The starting design is an antibody Fv set against the head-to-tail stopper of Klausavirus.

Target sequence: MTTMAEYKTEPRKASELKTGDIVHTWQLRVRVNEVKSARAYGQEEDLKREGHPPLVFWTVGTVLNLEEAKEAGFPASWCGSDGDGNPTWQVQSNDRSTWAVEV

Starting design: VH: QVQLVQSGAEVKKPGASVKVSCKASGYTFTFYILHWVRQAPGQGLEWMGYIYPRYGTTKYNEKFKGKATMTSDTSASTAYMELSSLRSDDTAVYYCARSFGQHLYLDYWGQGTTVTVSS VL: DIVMTQSPSTLSASVGDRVTITCKASQSVIFYLAWYQQKPGKAPKLLISDASYLESGVPSRFSGSGSGTEFTLTISSLQPDDFATYFCQQAVSFLLTFGQGTKLEIK

Folding the sequences together gives this model.
């Protein structure tokens, strides 16, 4: 079993995430599904001034390593599930933040 | 002009309870996670847990399960933390702080609420 | 839990000095690391997120570096306003943890 520490990752902005990307967050490996966006109400002017899109981006991604995460103490009940019963996790941010994405 | 304004200092006897409030303004309350962090006198920062007002969900540091109860009132843009069965080692400054989404960086902090537990 | 260990615990320095504070994680936090500054009687202030991203309004003499398990906060030319306690914090885990702090004192 390949642990999270064995994967090589690089930083990506939320606006640069694509379907199929695998994000490391919360000790989870989350495969990005459809990426959605909306106006970043209450943050638009600050984001524009800082040179970022005035948007929030999110996906409800597929958790790939739930058993490993459970061994590390992650509560599996925090995950959602999709229509096929696979565990899911929401990945959400504006572009001030970056995500560790597998390469 | 993001602000987190906490309730005032409290002096309590052992065995009592205290409820600290954290009123948010200048941003959309339900989009941010509110954390509680304590700092005992002369000590470092200790994360207690959070509430995500959008979903009403809470996560607790295992150390504080049964000690702390975190709630929120979305209509008042206010988070609360109640500490029960107070002991002298609960004496600390208690901070609320926010993070955006699930990145968990605490970008704005309340001014802190000093809770003193003495007999 | 991911244990964050800072060194030194106390650092004495003079205005104009270049200072470096180190934070070591018990396991990889990738680059999910923040630095905070706290002055006596005040709440902590976020200085740096994502190991090296300087937050808005933070002076450019502050910088952060590192990845994996070792991180540094550097102040290139210490100013009187910089005497404070500094904390690192990892944000890779579902349970947040802070370093024990580094107190930066005037020599």
């Amino acid at each position: 079993m390949t642990t999270m520490a064995e994967y090589k990752t690089e930083p990506r902005k939320a606006s640069e995430l694509k379907t199929g990307d695998i994000v490391h967050t919360w000790q989870l490996r989350v495969r990005v599904n459809e990426v959605k966006s909306a106006r970043a109400y209450g943050q638009e002017e600050d984001l524009k001034r800082e040179g970022h899109p005035p948007l929030v981006f999110w996906t409800v991604g597929t958790v790939l390593n739930l058993e490993e995460a459970k061994e590390a103490g992650f509560p599996a009940s925090w995950c959602g599930s999709d229509g096929d019963g696979n565990p899911t996790w929401q990945v959400q941010s504006n572009d001030r933040s970056t995500w560790a994405v597998e390469v | 002009q993001v602000q987190l304004v906490q309730s005032g200092a409290e002096v309590k006897k052992p065995g009592a309870s205290v409820k600290v409030s954290c009123k948010a303004s200048g941003y959309t309350f339900t989009f941010y996670i509110l954390h509680w962090v304590r700092q005992a006198p002369g000590q470092g920062l200790e994360w207690m847990g959070y509430i995500y007002p959008r979903y009403g969900t809470t996560k607790y540091n295992e150390k504080f399960k049964g000690k702390a109860t975190m709630t929120s009132d979305t209509s008042a843009s206010t988070a609360y933390m109640e500490l029960s069965s107070l002991r002298s080692d609960d004496t600390a400054v208690y901070y609320c702080a926010r993070s955006f989404g699930q990145h968990l960086y605490l970008d704005y902090w309340g001014q802190g609420t000093t809770v003193t537990v003495s007999s | 839990d991911i244990v964050m260990t800072q060194s030194p615990s106390t650092l004495s320095a003079s205005v104009g000095d270049r200072v470096t504070i180190t934070c070591k994680a018990s396991q990889s936090v990738i680059f999910y690391l923040a630095w905070y500054q706290q002055k006596p009687g005040k709440a902590p202030k976020l200085l740096i997120s994502d190991a090296s991203y300087l937050e808005s309004g933070v002076p450019s003499r502050f910088s952060g570096s590192g990845s994996g398990t070792e991180f540094t906060l550097t102040i290139s030319s210490l100013q009187p306003d910089d005497f404070a306690t500094y904390f690192c914090q990892q944000a890779v885990s579902f349970l947040l943890t802070f370093g024990q702090g580094t107190k930066l004192e005037i020599k």

Binder residues carry H: (heavy chain) or L: (light chain) and are numbered sequentially along each chain; residues without a prefix are the target's. The heavy chain gathers around Trp26 and reaches toward Gln43 and Trp99, while the light chain lies along His24 to Gln27 and Arg96 to Ala100. All structures, and all verdicts on whether a mutation helps, hurts or leaves binding alone, are computed rather than measured. Each candidate is built on the best design so far, the incumbent, and compared with it.

Q: H:Phe100, in CDR-H3, rests against Gln43, Val56, Ser93 and Asn94. What does H:Phe100→Gln do?

A: The candidate ranks lower and is set aside. Glutamine hydrogen-bonds to Asn94, but that probably cannot replace the ring's broad packing.

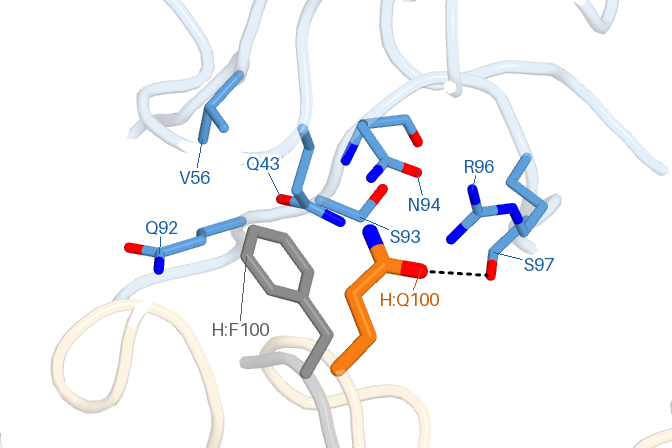
H:Phe100→Gln near Gln43, Val56, Ser93 and Asn94, with the old side chain gray, the new one orange and target residues blue. Throughout, dashed lines are the polar contacts of just the one model drawn; a bond that most other predictions lack is treated as absent in the text.

Q: H:Thr28, in CDR-H1, only grazes Tyr41. How does H:Thr28→Asp fare?

A: It ranks about level, so the incumbent stays. Aspartate grazes Tyr41 too, and its charge seems to matter little at this edge.

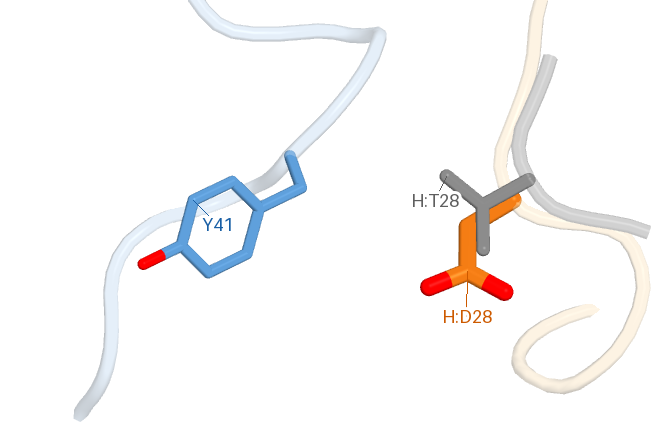
H:Thr28→Asp beside Tyr41.

Q: H:Thr57, in CDR-H2, has no lasting contact with the target. What about H:Thr57→Leu?

A: This ranks far higher and becomes the incumbent. Leucine reaches Trp78, as does H:Tyr50, while L:Phe94 leaves it. H:Ile33 also meets Trp26, and H:Tyr55 hydrogen-bonds to Gln90. The longer, nonpolar side chain likely covers indole surface that threonine could not.

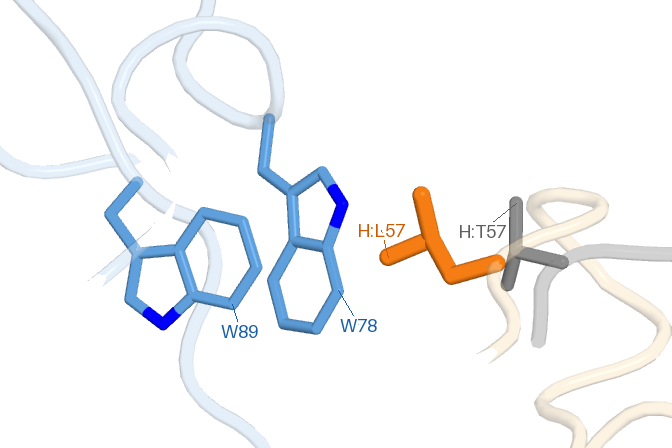
H:Thr57→Leu with Trp78 and Trp89.

Q: H:Gln102, in CDR-H3, lies against Trp26 and Val91, bonds to Trp26 through its own backbone, and hydrogen-bonds to the backbones of Gln90 and Gln92. What follows from H:Gln102→Ile?

A: It is expected to reduce affinity sharply and is dropped. Isoleucine adds packing on Thr25 and Trp99, and its backbone bonds to Trp26 and Gln92, but its side chain cannot hydrogen-bond. H:Leu57 also loses Trp78. The target's backbone here apparently needs a polar partner.

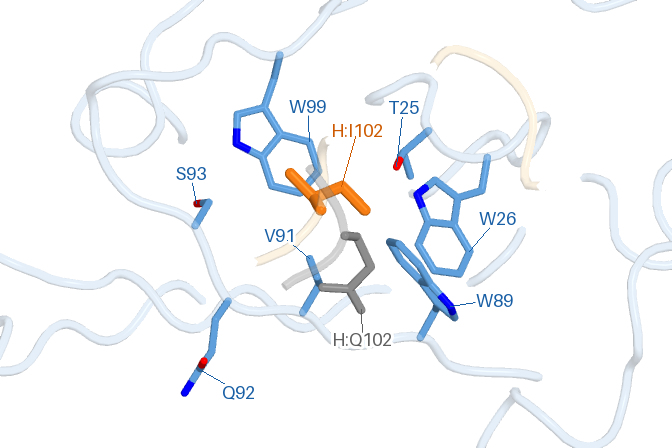
H:Gln102→Ile among Thr25, Trp26, Val91, Gln92 and Trp99.

Q: H:Phe31 brushes Tyr41 and Gln92, while L:Val92, in CDR-L3, pairs backbone to backbone with Trp26 and Gln27. How do H:Phe31→Tyr and L:Val92→Phe do together?

A: The pair ranks better, and both are kept. The tyrosine meets Val56 and bonds to Gln92 through its backbone. The phenylalanine preserves the backbone pairing and lays its ring against Met4, His24 and Gln27. Either gain could be responsible.

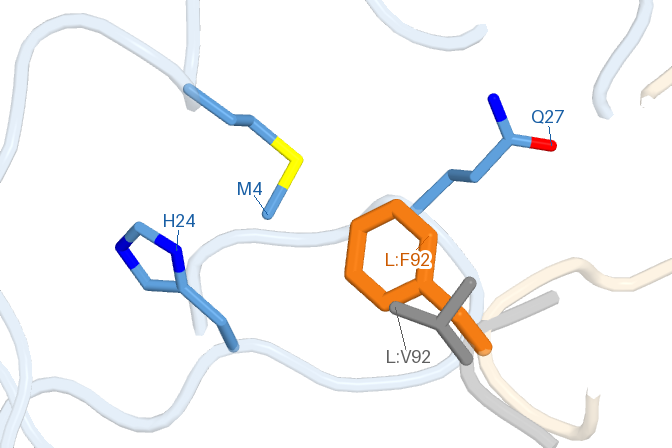
L:Val92→Phe with Met4, His24 and Gln27.

Q: L:Phe31, in CDR-L1, covers Pro11, Thr98, Trp99 and Ala100, and L:Tyr53, in CDR-L2, skims Arg96. What happens with L:Phe31→His and L:Tyr53→Lys?

A: The combination is predicted to be advantageous and takes over as incumbent. Histidine stays against Trp99 and Ala100 and hydrogen-bonds to both the side chain and backbone of Thr98. Lysine runs along Arg96 and bonds to its backbone. These polar contacts plausibly help, though their shares cannot be separated.

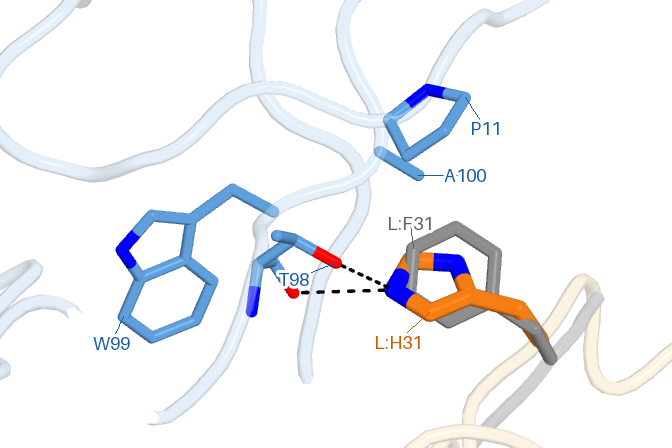
L:Phe31→His near Pro11, Thr98, Trp99 and Ala100.

Q: H:Tyr50 leans on Trp26. L:Tyr32 hydrogen-bonds to the backbones of His24 and Ala100 and lies against Trp99 and Ala100. Where do H:Tyr50→Trp and L:Tyr32→Arg land?

A: They rank lower, and neither is kept. Tryptophan touches both Trp26 and Trp78, but arginine trades the contacts of L:Tyr32 for a bond to the Thr98 backbone. That trade is the likelier cost, although it is not tested alone.

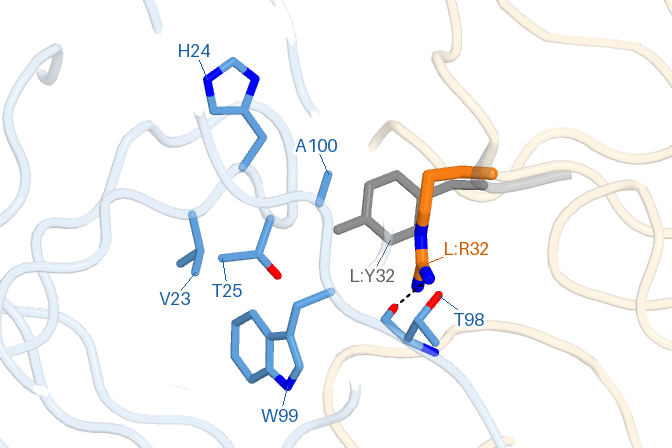
L:Tyr32→Arg among His24, Thr98, Trp99 and Ala100.

Q: H:Tyr105, in CDR-H3, makes only glancing contact with Ser97. What does H:Tyr105→Leu do?

A: It is predicted to be severely damaging, so tyrosine stays. Leucine still skims Ser97, and H:Gln102 loses its packing on Trp99. The contacts hardly explain so large a drop; perhaps the ring supports the loop's shape.

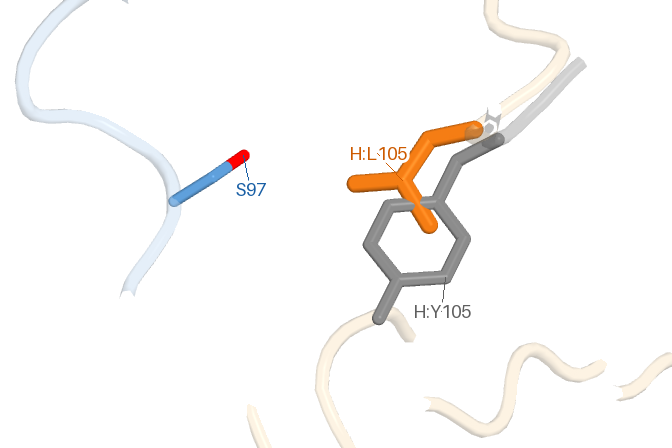
H:Tyr105→Leu beside Ser97.

Q: L:Val29 has no regular target contact, and L:Lys53 lies along Arg96, bonded to its backbone. What comes of L:Val29→Ile with L:Lys53→Tyr?

A: By the model, this candidate is less likely to bind, and the incumbent stands. Tyrosine touches Arg96 and hydrogen-bonds to His52, but the Arg96 backbone bond is gone, and L:Tyr32 slips off Trp99. Lysine may suit this spot better, though the isoleucine could also disturb CDR-L1.

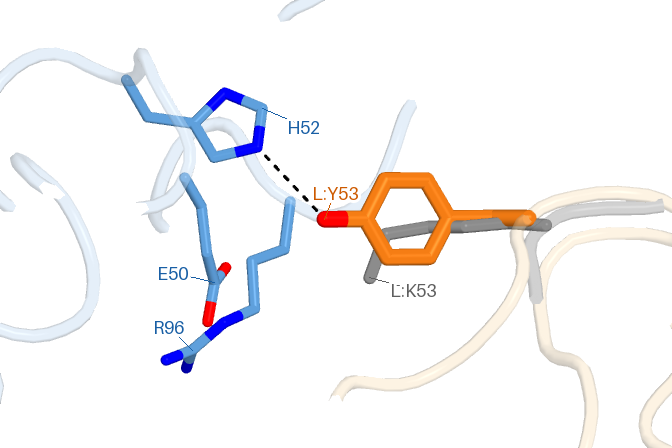
L:Lys53→Tyr with Glu50, His52 and Arg96.

Q: H:Phe100 still sits against Gln43, Val56, Ser93 and Asn94, while L:Ser93 touches and hydrogen-bonds to Gln27. How do H:Phe100→Ser and L:Ser93→Asp fare?

A: They rank far worse and are discarded. The model finds no reliable placement for this binder, so new contacts cannot be read. Harm from losing the ring would fit the glutamine result, but the aspartate may contribute.

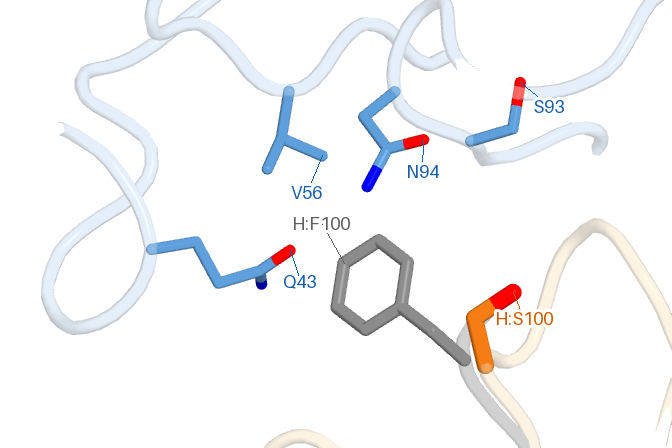
H:Phe100→Ser, laid onto the incumbent's pose, near Gln43, Val56, Ser93 and Asn94.

Q: H:Tyr50 and H:Leu104 both press on Trp26. What about H:Tyr50→Val with H:Leu104→Ile?

A: A large loss of affinity is expected, and neither is adopted. Isoleucine holds on to Trp26, but valine leaves it and merely brushes Trp78, while H:Phe100 loses Gln43. Thinner cover on Trp26 is a plausible cause, as is the isoleucine's different branching.

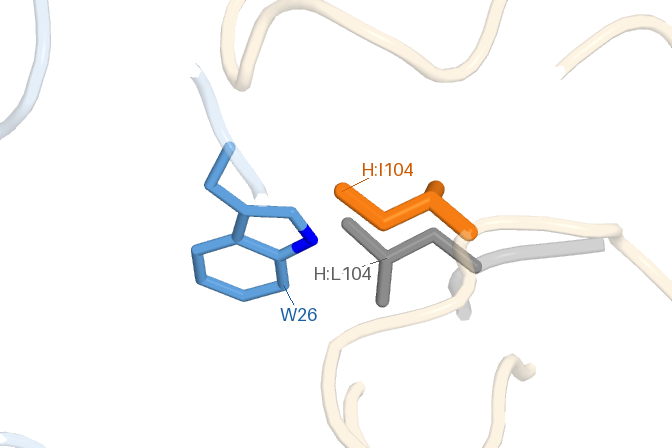
H:Leu104→Ile beside Trp26.

Q: L:Tyr32 engages His24, Trp99 and Ala100, and L:Phe94 nestles among Trp26, Gln27 and Ala72 to Pro75. What results from L:Tyr32→Arg with L:Phe94→Tyr?

A: The candidate ranks far lower, leaving the incumbent in place. No trustworthy pose emerges. Both candidates carrying this arginine lose ground, which casts suspicion on it, but the added hydroxyl might also fit poorly in a largely nonpolar niche.

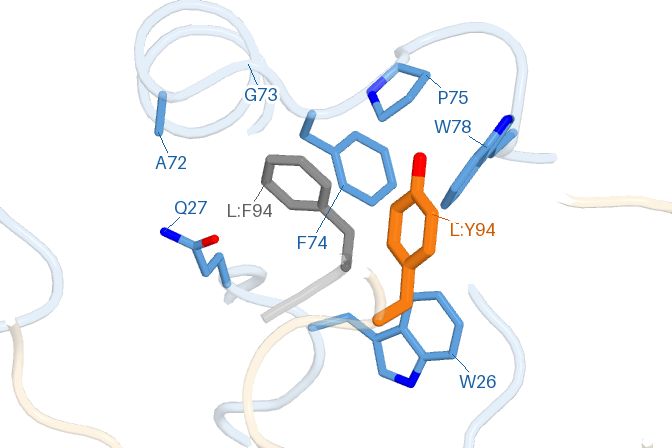
L:Phe94→Tyr, laid onto the incumbent's pose, near Trp26, Gln27, Phe74 and Pro75.

Q: H:Tyr55, in CDR-H2, now has no persistent target contact. What does H:Tyr55→Leu do?

A: It is predicted to be tolerated, ranking about the same, and the incumbent is unchanged. Leucine makes no lasting contact either, so there is probably little to gain or lose.

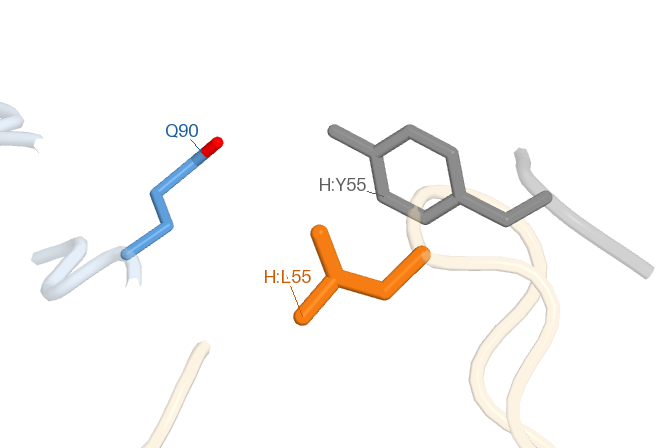
H:Tyr55→Leu near Gln90, with the old binder laid onto the new pose.

Q: Like H:Tyr55, L:Leu96 in CDR-L3 lacks a stable contact. How does H:Tyr55→Leu fare alongside L:Leu96→Val?

A: This candidate ranks higher, and both mutations are carried forward. The leucine skims Trp89 and Gln90, while the valine stays off the target. H:Thr28 gains a bond to the Tyr41 backbone, H:Tyr31 shifts from Tyr41 to Val56 and Gln92, and H:Tyr52 and H:His103 lose hydrogen bonds. Since H:Tyr55→Leu alone is neutral, the valine or the pairing likely matters, perhaps by adjusting how the loops sit.

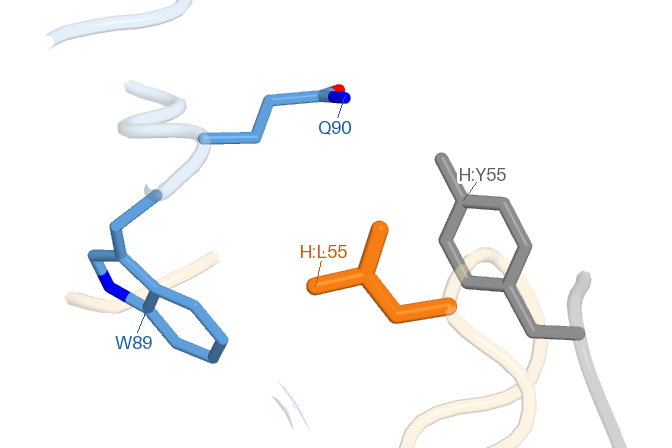
H:Tyr55→Leu near Trp89 and Gln90, with the old binder laid onto the new pose.

Q: H:Leu57 rests on Trp78. What follows from H:Leu57→Trp?

A: The rank is about unchanged, and leucine stays. Tryptophan spans Trp26, Trp78 and Trp89, yet the extra contact brings no clear benefit. Leucine may already supply what this patch rewards.

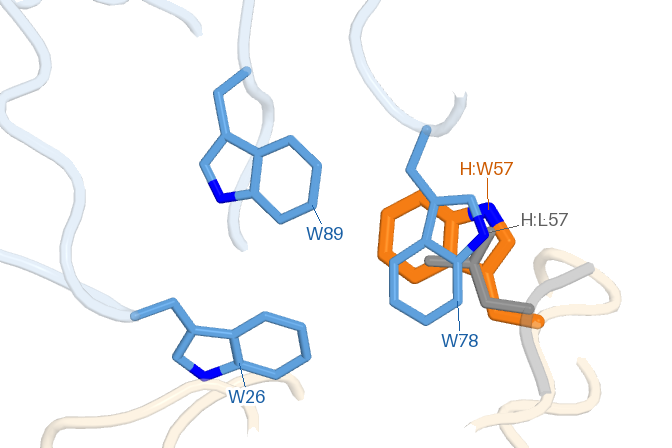
H:Leu57→Trp among Trp26, Trp78 and Trp89.

Q: With H:Leu57 on Trp78 and L:Ser93 hydrogen-bonded to Gln27, what do H:Leu57→Val and L:Ser93→Pro do?

A: The model makes binding far less likely, and both are rejected. Valine still reaches Trp78. Proline touches Gln27 without the hydrogen bond, and neighbouring L:Phe92 loses its packing and backbone bond there. A distorted CDR-L3 is a reasonable guess, though the shorter valine may share the blame.

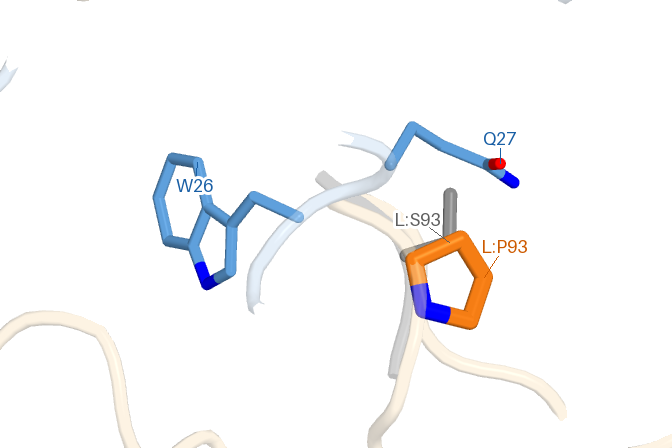
L:Ser93→Pro with Trp26 and Gln27.

The best design overall ranks far above the start and has a confidently predicted interface. It carries H:Phe31→Tyr, H:Tyr55→Leu, H:Thr57→Leu, L:Phe31→His, L:Tyr53→Lys, L:Val92→Phe and L:Leu96→Val.

Final design: VH: QVQLVQSGAEVKKPGASVKVSCKASGYTFTYYILHWVRQAPGQGLEWMGYIYPRLGLTKYNEKFKGKATMTSDTSASTAYMELSSLRSDDTAVYYCARSFGQHLYLDYWGQGTTVTVSS VL: DIVMTQSPSTLSASVGDRVTITCKASQSVIHYLAWYQQKPGKAPKLLISDASKLESGVPSRFSGSGSGTEFTLTISSLQPDDFATYFCQQAFSFLVTFGQGTKLEIK

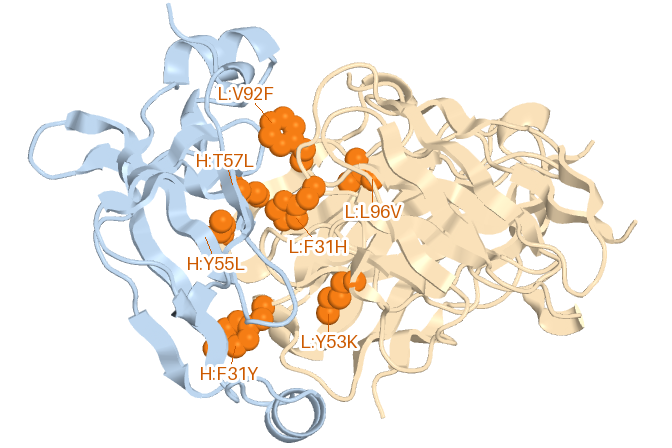
The final complex, with the target pale blue, the binder pale orange and side chains that differ from the start as orange spheres.

Against this target, the predictions favor nonpolar cover for the tryptophans: H:Tyr50, H:Leu104 and L:Phe94 around Trp26, and leucine or tryptophan at H:57 for Trp78. They also favor aromatic rings at H:100 against Gln43 and Val56, at L:32 against Trp99 and Ala100, and at H:105 despite its scant contact.

Where the target offers backbone, they favor hydrogen-bonding side chains, most clearly H:Gln102 and, on the evidence of paired mutations, L:His31 and L:Lys53. Paired mutations likewise support L:Phe92 and L:Ser93 along Gln27, H:Tyr31 against Val56, and L:Val96 away from the target. H:28 and H:55 look permissive.

The predictions argue against small or polar residues at H:100, isoleucine at H:102 and leucine at H:105. With less certainty, because each comes with a second mutation, they also discourage arginine at L:32, valine at H:50, and proline or aspartate at L:93.